# A minibinder against glycerophosphoryl diester phosphodiesterase

Our target is a glycerophosphoryl diester phosphodiesterase, from a family of enzymes that hydrolyse glycerophosphodiesters. The site consists of a helix rich in methionine and arginine, together with neighbouring loops.

Here is the target: MQPRSGYLDAPAPLAFAHRGGAAHGDENTAAAFARAVDLGYRYVETDVHSTADGVAVVFHDATLRRVTGQPGRVADLRWADLASVRVGGATVVPRLDDVLAAWPDVRFNIDVKADGGIEATVAALGRAGAGDRVLLASFSDSRLARLRALTGGRIATGLGMRGVARLRMASLHGRPLRLPPSVVAAQVPPHYGRIPVVDRRLIAYAHRLGLHVHVWTIDEPAEMHELLDLGVDGIMTDHVGVLRDVYRSRGHWAA

And here is our starting binder, 63 residues long: DLRRLFRQLREQYREYRRLADRDPRARYALQFVIALIREFAPFARRTGEFTREVRRLLREIDR

Folding the sequences together gives this model.
Amino acid sequence: MQPRSGYLDAPAPLAFAHRGGAAHGDENTAAAFARAVDLGYRYVETDVHSTADGVAVVFHDATLRRVTGQPGRVADLRWADLASVRVGGATVVPRLDDVLAAWPDVRFNIDVKADGGIEATVAALGRAGAGDRVLLASFSDSRLARLRALTGGRIATGLGMRGVARLRMASLHGRPLRLPPSVVAAQVPPHYGRIPVVDRRLIAYAHRLGLHVHVWTIDEPAEMHELLDLGVDGIMTDHVGVLRDVYRSRGHWAA
Amino acid sequence: DLRRLFRQLREQYREYRRLADRDPRARYALQFVIALIREFAPFARRTGEFTREVRRLLREIDR
Repeated sequence: MQPRSGYLDAPAPLAFAHRGGAAHGDENTAAAFARAVDLGYRYVETDVHSTADGVAVVFHDATLRRVTGQPGRVADLRWADLASVRVGGATVVPRLDDVLAAWPDVRFNIDVKADGGIEATVAALGRAGAGDRVLLASFSDSRLARLRALTGGRIATGLGMRGVARLRMASLHGRPLRLPPSVVAAQVPPHYGRIPVVDRRLIAYAHRLGLHVHVWTIDEPAEMHELLDLGVDGIMTDHVGVLRDVYRSRGHWAA
Repeated sequence: DLRRLFRQLREQYREYRRLADRDPRARYALQFVIALIREFAPFARRTGEFTREVRRLLREIDR
């Protein structure tokens, strides 16, 4: 099955560096992204918030404490306040514009973390001409609907939590499901609590719709092998060396 | 079997509802099972089965 978008136009299964490979403690930084690319990754997952003055920045949490030790919320600070934030001498809140420019050959999976980031993210993508190499993701179905409307359906998207539930229920009873054309993948955990999400039935149903199934966040080799045996189209990991070695052992690593 | 699926969804909802205030992972599981129940409801209504039980569960969820 050929992918629905040029974003997915690469041999499956795909390997995604989650936050650039967060296991090294430098998530969502230029160093993490460079390290993943140097290992041969062509897909990088990252997270975006907007500053108070509308600058799209690469950062996972709404607040600075966990990553930087500093108080405050990203959305409440101006870019000028964030630009100087460093941990161990390294910038830890990069601009999305700079990230997109630094790796023009990388395909980004961008989780828009809050509604306040919708316009800033789309504007940054427009300035970078990056729409063909980005997938926009969110747990929020309403945020995804707004992103699709703002981008005219021209940028690849995933499904929010309700969209995944619709896909899951449809996979169980076999009834037709219609999705916006920009939806190219279901990007899901293997389960929510004890509720299974990923199984052969879901994957088969998603494939009949022309969708990829990408599974996050998978760090253990045994689980990587199990999911690949089930036929998933991609894995997102914090342990980028581990996933590369698993893919290499299975003939899925071209570099 | 639709009756088995409905019972499973209801059981999972009630389990994760009890846990969600204490456990962020249970909160996500609760959100997902609620979404599954909302998708189940139109299907159950179309087949004419469990309509009263499904409606009661949805009122419990919306409370």

The binder's second helix lies along target residues M161 to H173, while its first helix meets the target loop from Y192 to V197. Every residue we meet with a number above 100 is the target's, and the rest are the binder's. All the structures and binding outcomes here are computed, and none is measured. Each design is built on the running best, which at first is the starting sequence.

## Between the target's helix and loop

We begin with Q12L/Y16N/F32L, and the predicted binding outlook is strongly negative. In the starting binder, F32 sits among M161, V164, A165 and R168 of the target helix and Y192, I195 and V197 of the loop. Q12 and Y16 touch I195, and Y16 hydrogen-bonds to the R194 backbone. The variant cannot be placed reliably on the target, so we cannot tell which replacement costs most.

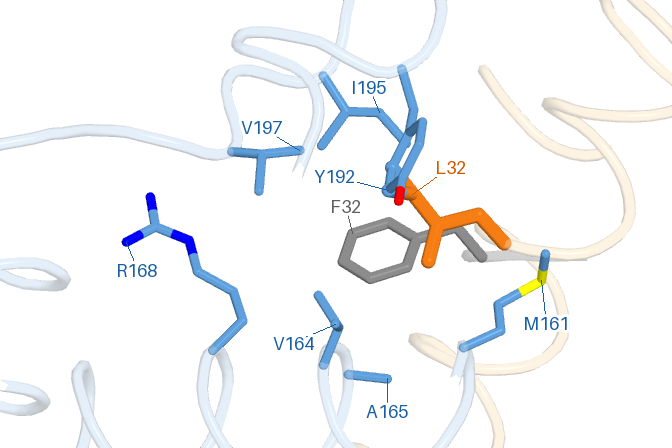
F32L, with the old side chain in gray, the new one in orange, and target residues including M161, Y192 and I195 in blue. Here and below, any dashes link polar atoms that lie close in one sampled model; a bond that most other predictions lack is treated as absent in the text.

Predicted affinity after Y28N/Q31R stands level with that of the running best. Asparagine keeps the contact with target Y192 but gives up F139, and arginine touches M161 as glutamine does. The F139 contact therefore looks dispensable. We stay with the starting binder.

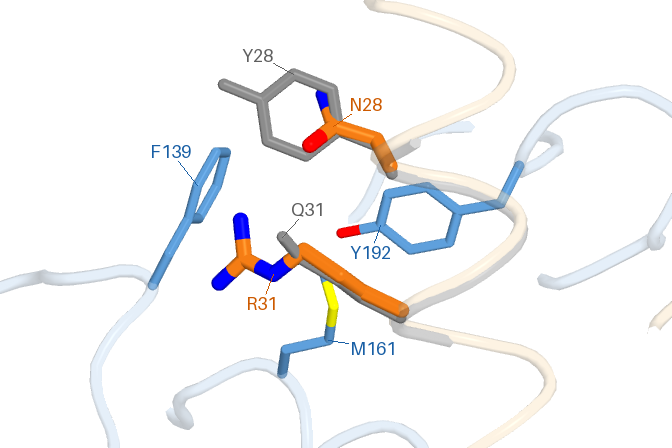
Y28N/Q31R beside target F139, M161 and Y192.

F32W/R38E is predicted to make binding weaker. Tryptophan reaches target F139, P189 and W216 but leaves A165, R168, I195 and V197, and binder Y16 loses its hydrogen bond. R38E removes a positive charge near target R162 without forming a salt bridge. The larger ring probably shifts how the binder sits, although the two replacements are not separated.

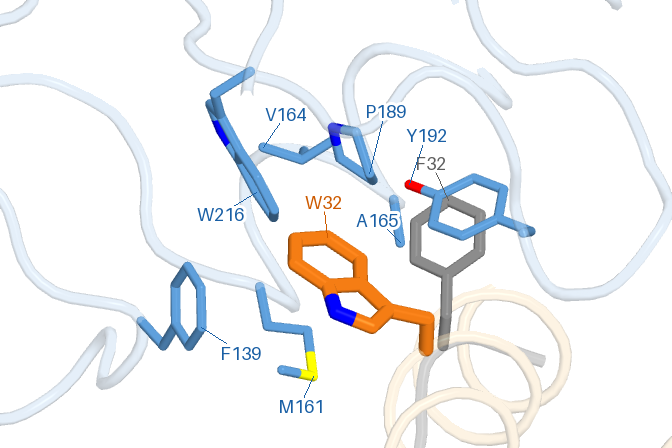
F32W among target residues including F139, M161, P189, Y192 and W216.

## Along the target helix

Against the target, the A35L/F43Y variant is predicted to perform better than the running best. Alanine 35 touches only target R162, whereas the longer leucine also reaches M161. Tyrosine 43 keeps H173 and adds R175, and binder R38 no longer sits close to R162. Extra hydrophobic burial and a hydroxyl suited to a polar edge could both contribute. We carry both replacements forward.

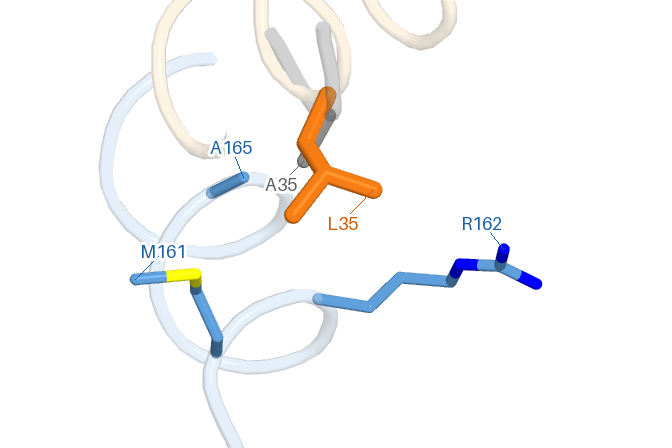
A35L beside target M161, R162 and A165.

With Q31F/Y43E, the modelled association with the target seems to deteriorate sharply. Phenylalanine 31 simply keeps the M161 contact, but glutamate 43 loses both H173 and R175. Binder L5 and R46 also come away from that end of the site, while the binder's tail picks up F139 and a salt bridge from D62 to target R143. Losing the ring at 43 is the likelier cause, and a nearby arginine evidently does not guarantee an acid a partner.

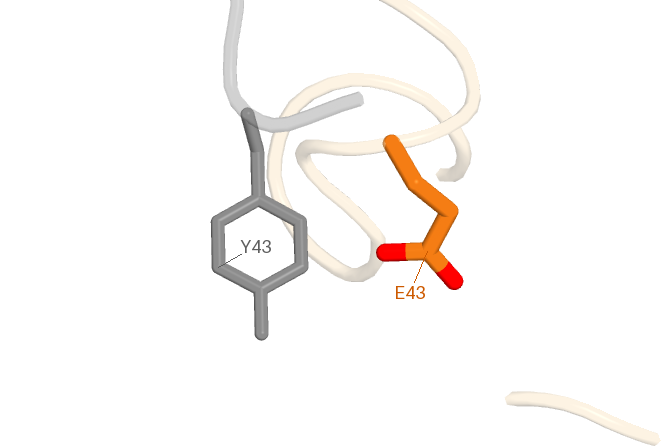
Y43E, with the old binder laid onto the new pose and no target residue near enough to draw.

If F32I/Y43F/R46L is tested, it is expected to come out far behind the running best. No dependable bound arrangement emerges. Positions 43 and 46 both border target R175 beforehand, but phenylalanine at 43 is already compatible with the starting complex. Suspicion falls mainly on isoleucine 32, whose short, branched side chain may fail to span helix and loop.

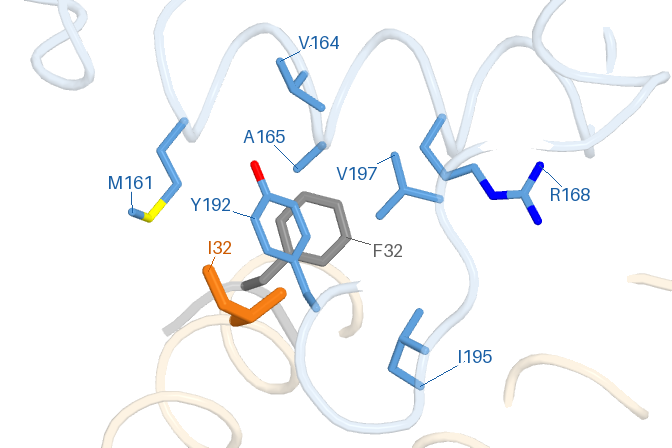
F32I with target residues including M161, V164, Y192 and V197.

## The first helix and the middle of the site

For L5Y/Y16W, the predicted binding outlook is neutral. Leucine 5 rests against target M169 and L172. Tyrosine keeps L172, reaches I195, and hydrogen-bonds to R168 and the P196 backbone. Meanwhile, tryptophan 16 touches only G193, the hydrogen bond to R194 passes to binder Q12, and F32 and V33 lose I195. Gains and losses may cancel, and we keep neither replacement.

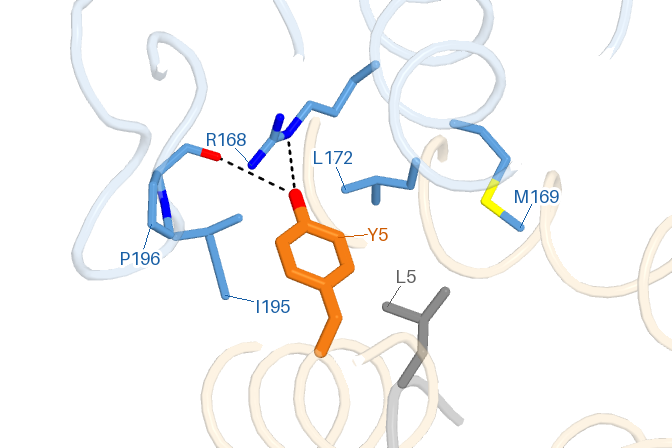
L5Y with target R168, M169, L172, I195 and P196.

Computed affinity after F32E/L36V stands far below that of the running best. The binder's position is now uncertain, so we can only reason from chemistry. Glutamate would bring a charge into the largely hydrophobic surroundings of F32, and valine shortens a side chain that lies against target A165, R168 and M169.

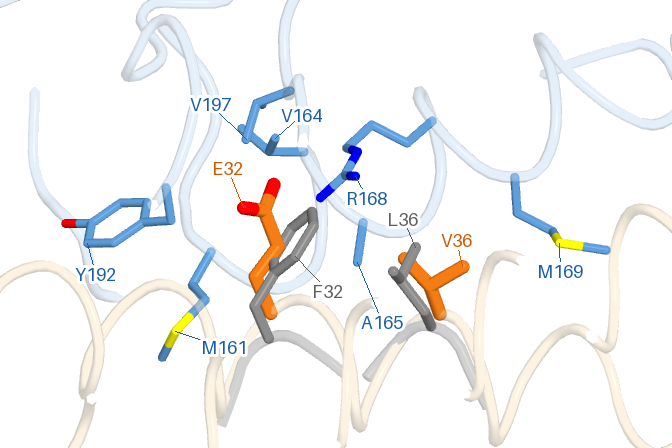
F32E/L36V with target residues including V164, A165, R168, M169 and Y192.

Q12L/F32T/E39N is predicted to make binding much weaker. Again we have no trustworthy complex to inspect. Beforehand, Q12 touches target I195, and E39 lies along R166 and M169. Either change could matter, but small, polar threonine seems a particularly poor substitute for the ring at 32.

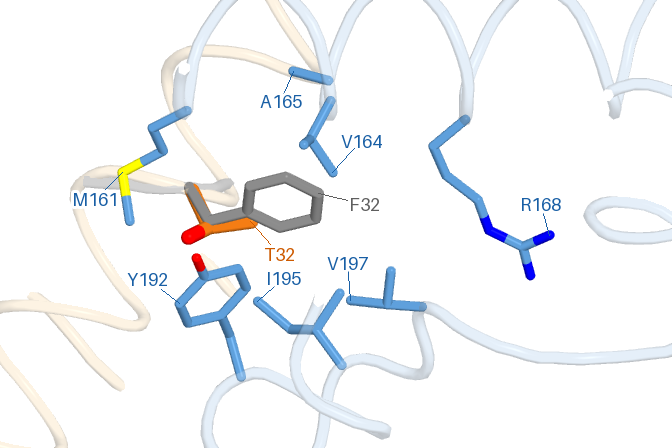
F32T, laid onto the earlier design's pose, with target residues including M161, Y192 and I195.

## Around the target loop

Against the target, the Y28D/R46S variant is expected to perform on par with the running best. Aspartate 28, like asparagine earlier, retains Y192 and loses F139. Serine 46 gives up the contact with target R175, along with the like-charge pairing. Neither original side chain appears essential, and the running best is unchanged.

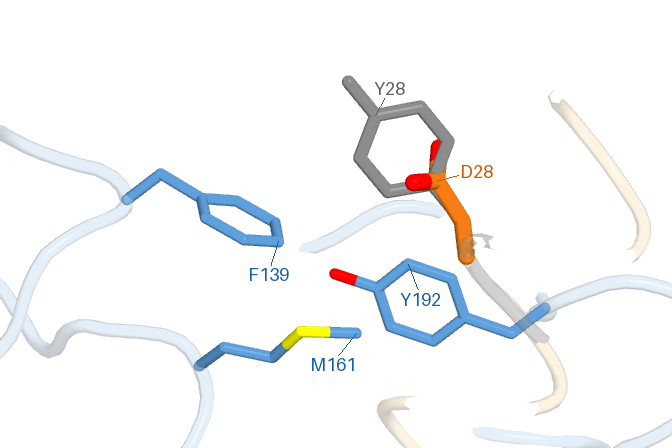
Y28D near target F139, M161 and Y192.

With R7D/Q12F/A44M, the predicted association seems to hold. Phenylalanine 12 spreads across target R194, I195 and P196, where glutamine touches only I195. Positions 7 and 44 make no lasting target contact before or after. Covering more of the loop brings no evident gain in this combination, so we leave it behind.

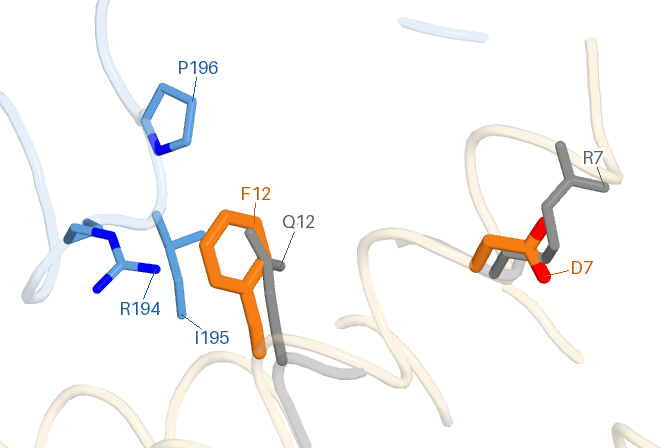
Q12F and R7D, shown with target R194, I195 and P196.

If F32V/L36Y is tested, the prediction is that it comes out far behind the running best. Of the target residues around F32, valine retains only Y192. Tyrosine 36 keeps leucine's partners and adds I195, but binder Y16 loses I195 and A29 loses Y192. A ring one turn along the helix apparently cannot make up for the ring removed at 32.

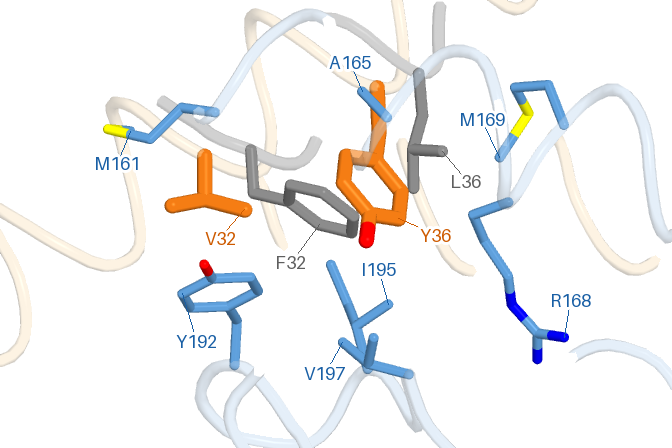
F32V/L36Y with target residues including A165, R168, M169, Y192 and I195.

For Q12Y/R25E, the computed binding outlook is positive. Tyrosine 12 keeps target I195, lies against R194 and hydrogen-bonds to its backbone, while position 25 has no persistent contact in either form. Recall that the design with phenylalanine at 12 only draws level. That points to the tyrosine's hydrogen bond, although the accompanying replacements differ and R25E may contribute. Both replacements join the running best.

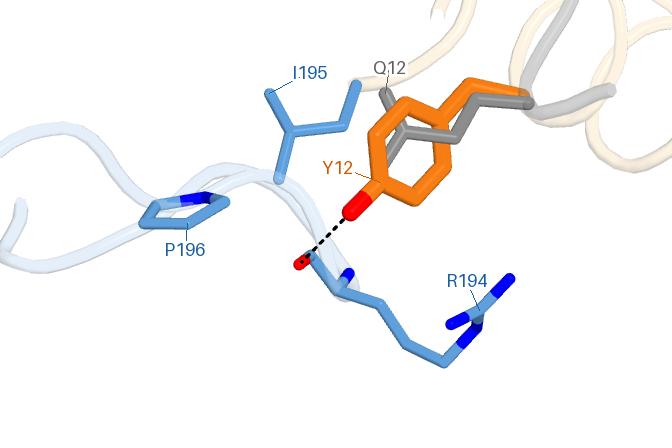
Q12Y beside target R194, I195 and P196.

Predicted affinity after Y16R/L36W/R46Y stands far below that of the running best. Arginine 16 loses target G193, I195 and the hydrogen bond to R194. Tryptophan 36 leaves M169 and reaches V164, Y192 and V197, which are partners of binder F32. Tyrosine 46 finds no steady partner. A looser hold on the loop and crowding in the middle are both plausible causes.

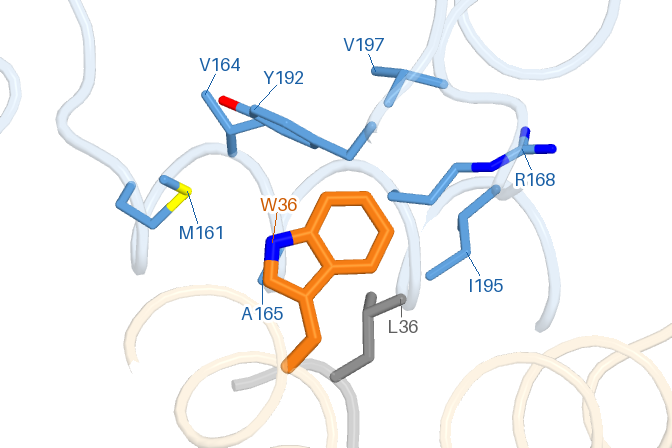
L36W among target residues including V164, A165, R168, Y192 and V197.

## The binder's periphery and second helix

L2N/P42K/A44V is predicted to make binding stronger. The contacts do not explain this, since none of these positions engages the target consistently, before or after. Proline lacks the backbone NH that a helix uses for hydrogen bonding, so removing it may steady the second helix, but no design isolates that effect. We carry all three forward.

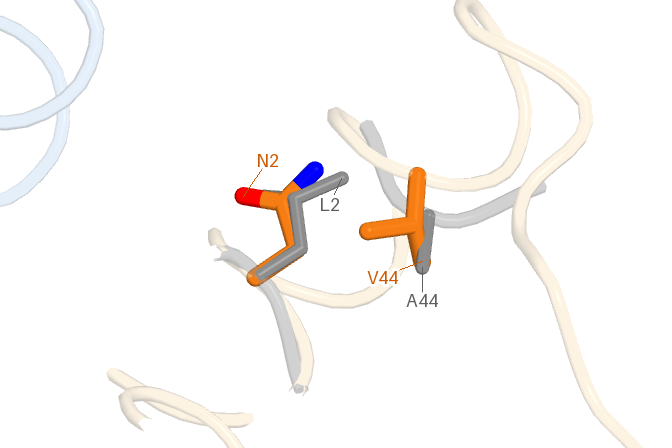
L2N and A44V, with no target residue close enough to show.

Against the target, the Y28E/F32R/R46K variant is predicted to perform far worse than the running best. Arginine 32 retains only M161 and Y192, glutamate 28 loses Y192, and lysine 46 makes no lasting contact. Binder Y12 also loses its hydrogen bond to R194. A flexible, charged side chain at 32 probably fills the hydrophobic space poorly and unsettles the loop contacts.

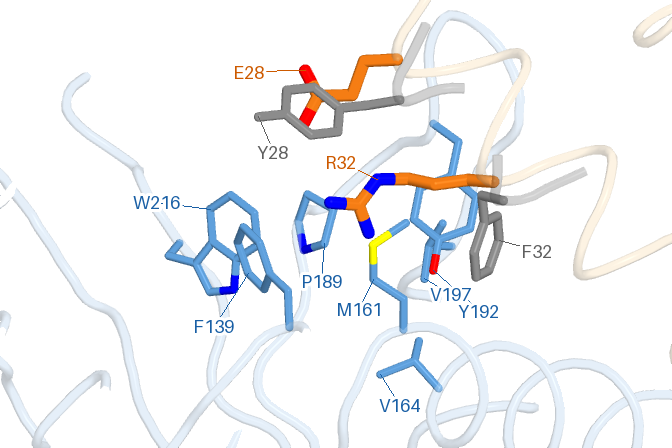
F32R and Y28E with target residues including F139, M161, V164 and Y192.

With Q31S/R46G, the modelled association seems to hold. Serine still touches target M161, and glycine removes the positive charge near R175. Elsewhere, binder N2 gains a hydrogen bond to H173, E39 reaches A165, and Y43 picks up M169 as L5 loses it. Positions 31 and 46 again look tolerant, and the running best stays as it is.

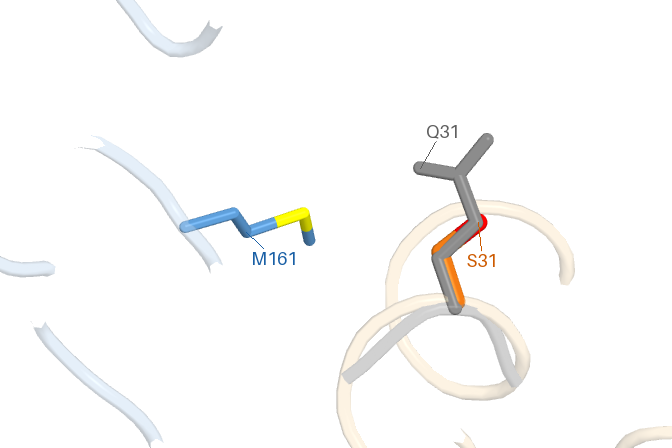
Q31S beside target M161.

## The whole interface

The best design overall carries L2N/Q12Y/R25E/A35L/P42K/F43Y/A44V. Its predicted binding is far better than that of the starting binder, and its interface is modelled with confidence.

Its sequence is: DNRRLFRQLREYYREYRRLADRDPEARYALQFVILLIREFAKYVRRTGEFTREVRRLLREIDR

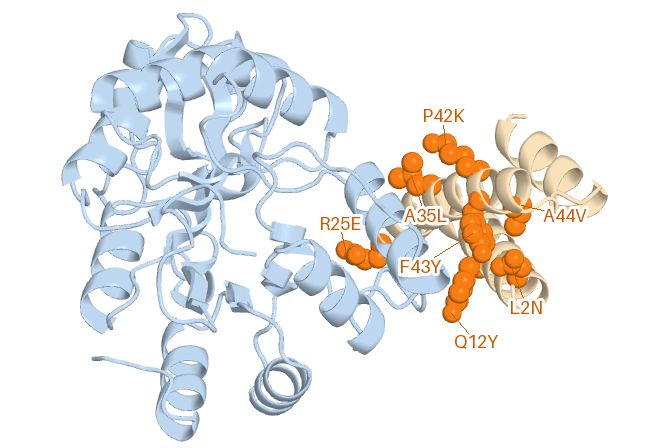
The final complex, with the target in pale blue, the binder in pale orange, and side chains that differ from the start as orange spheres.

So what does this target want from a binder? Above all, the predictions favor phenylalanine at 32, bridging the target's helix and loop, with leucine at 36 beside it. Every design that replaces either fares worse, though always with other replacements present.

At the loop, they favor tyrosines at 12 and 16, which cover I195 and hydrogen-bond to the R194 backbone, alongside a salt bridge from E15 that no design varies. Along the target helix, they favor leucine at 35 against M161 and R162, together with tyrosine at 43 against H173 and R175. Positions 28, 31 and 46 leave room for variation, and changes away from the interface, such as the set that removes proline 42, can help.

The predictions argue against smaller, larger or charged side chains at 32 and, less directly, against bulky rings at 36 or trading the rings at 16 and 43 for charges. For all its arginines, this site appears to prefer well-fitted hydrophobic side chains in the middle and tyrosines at the edges.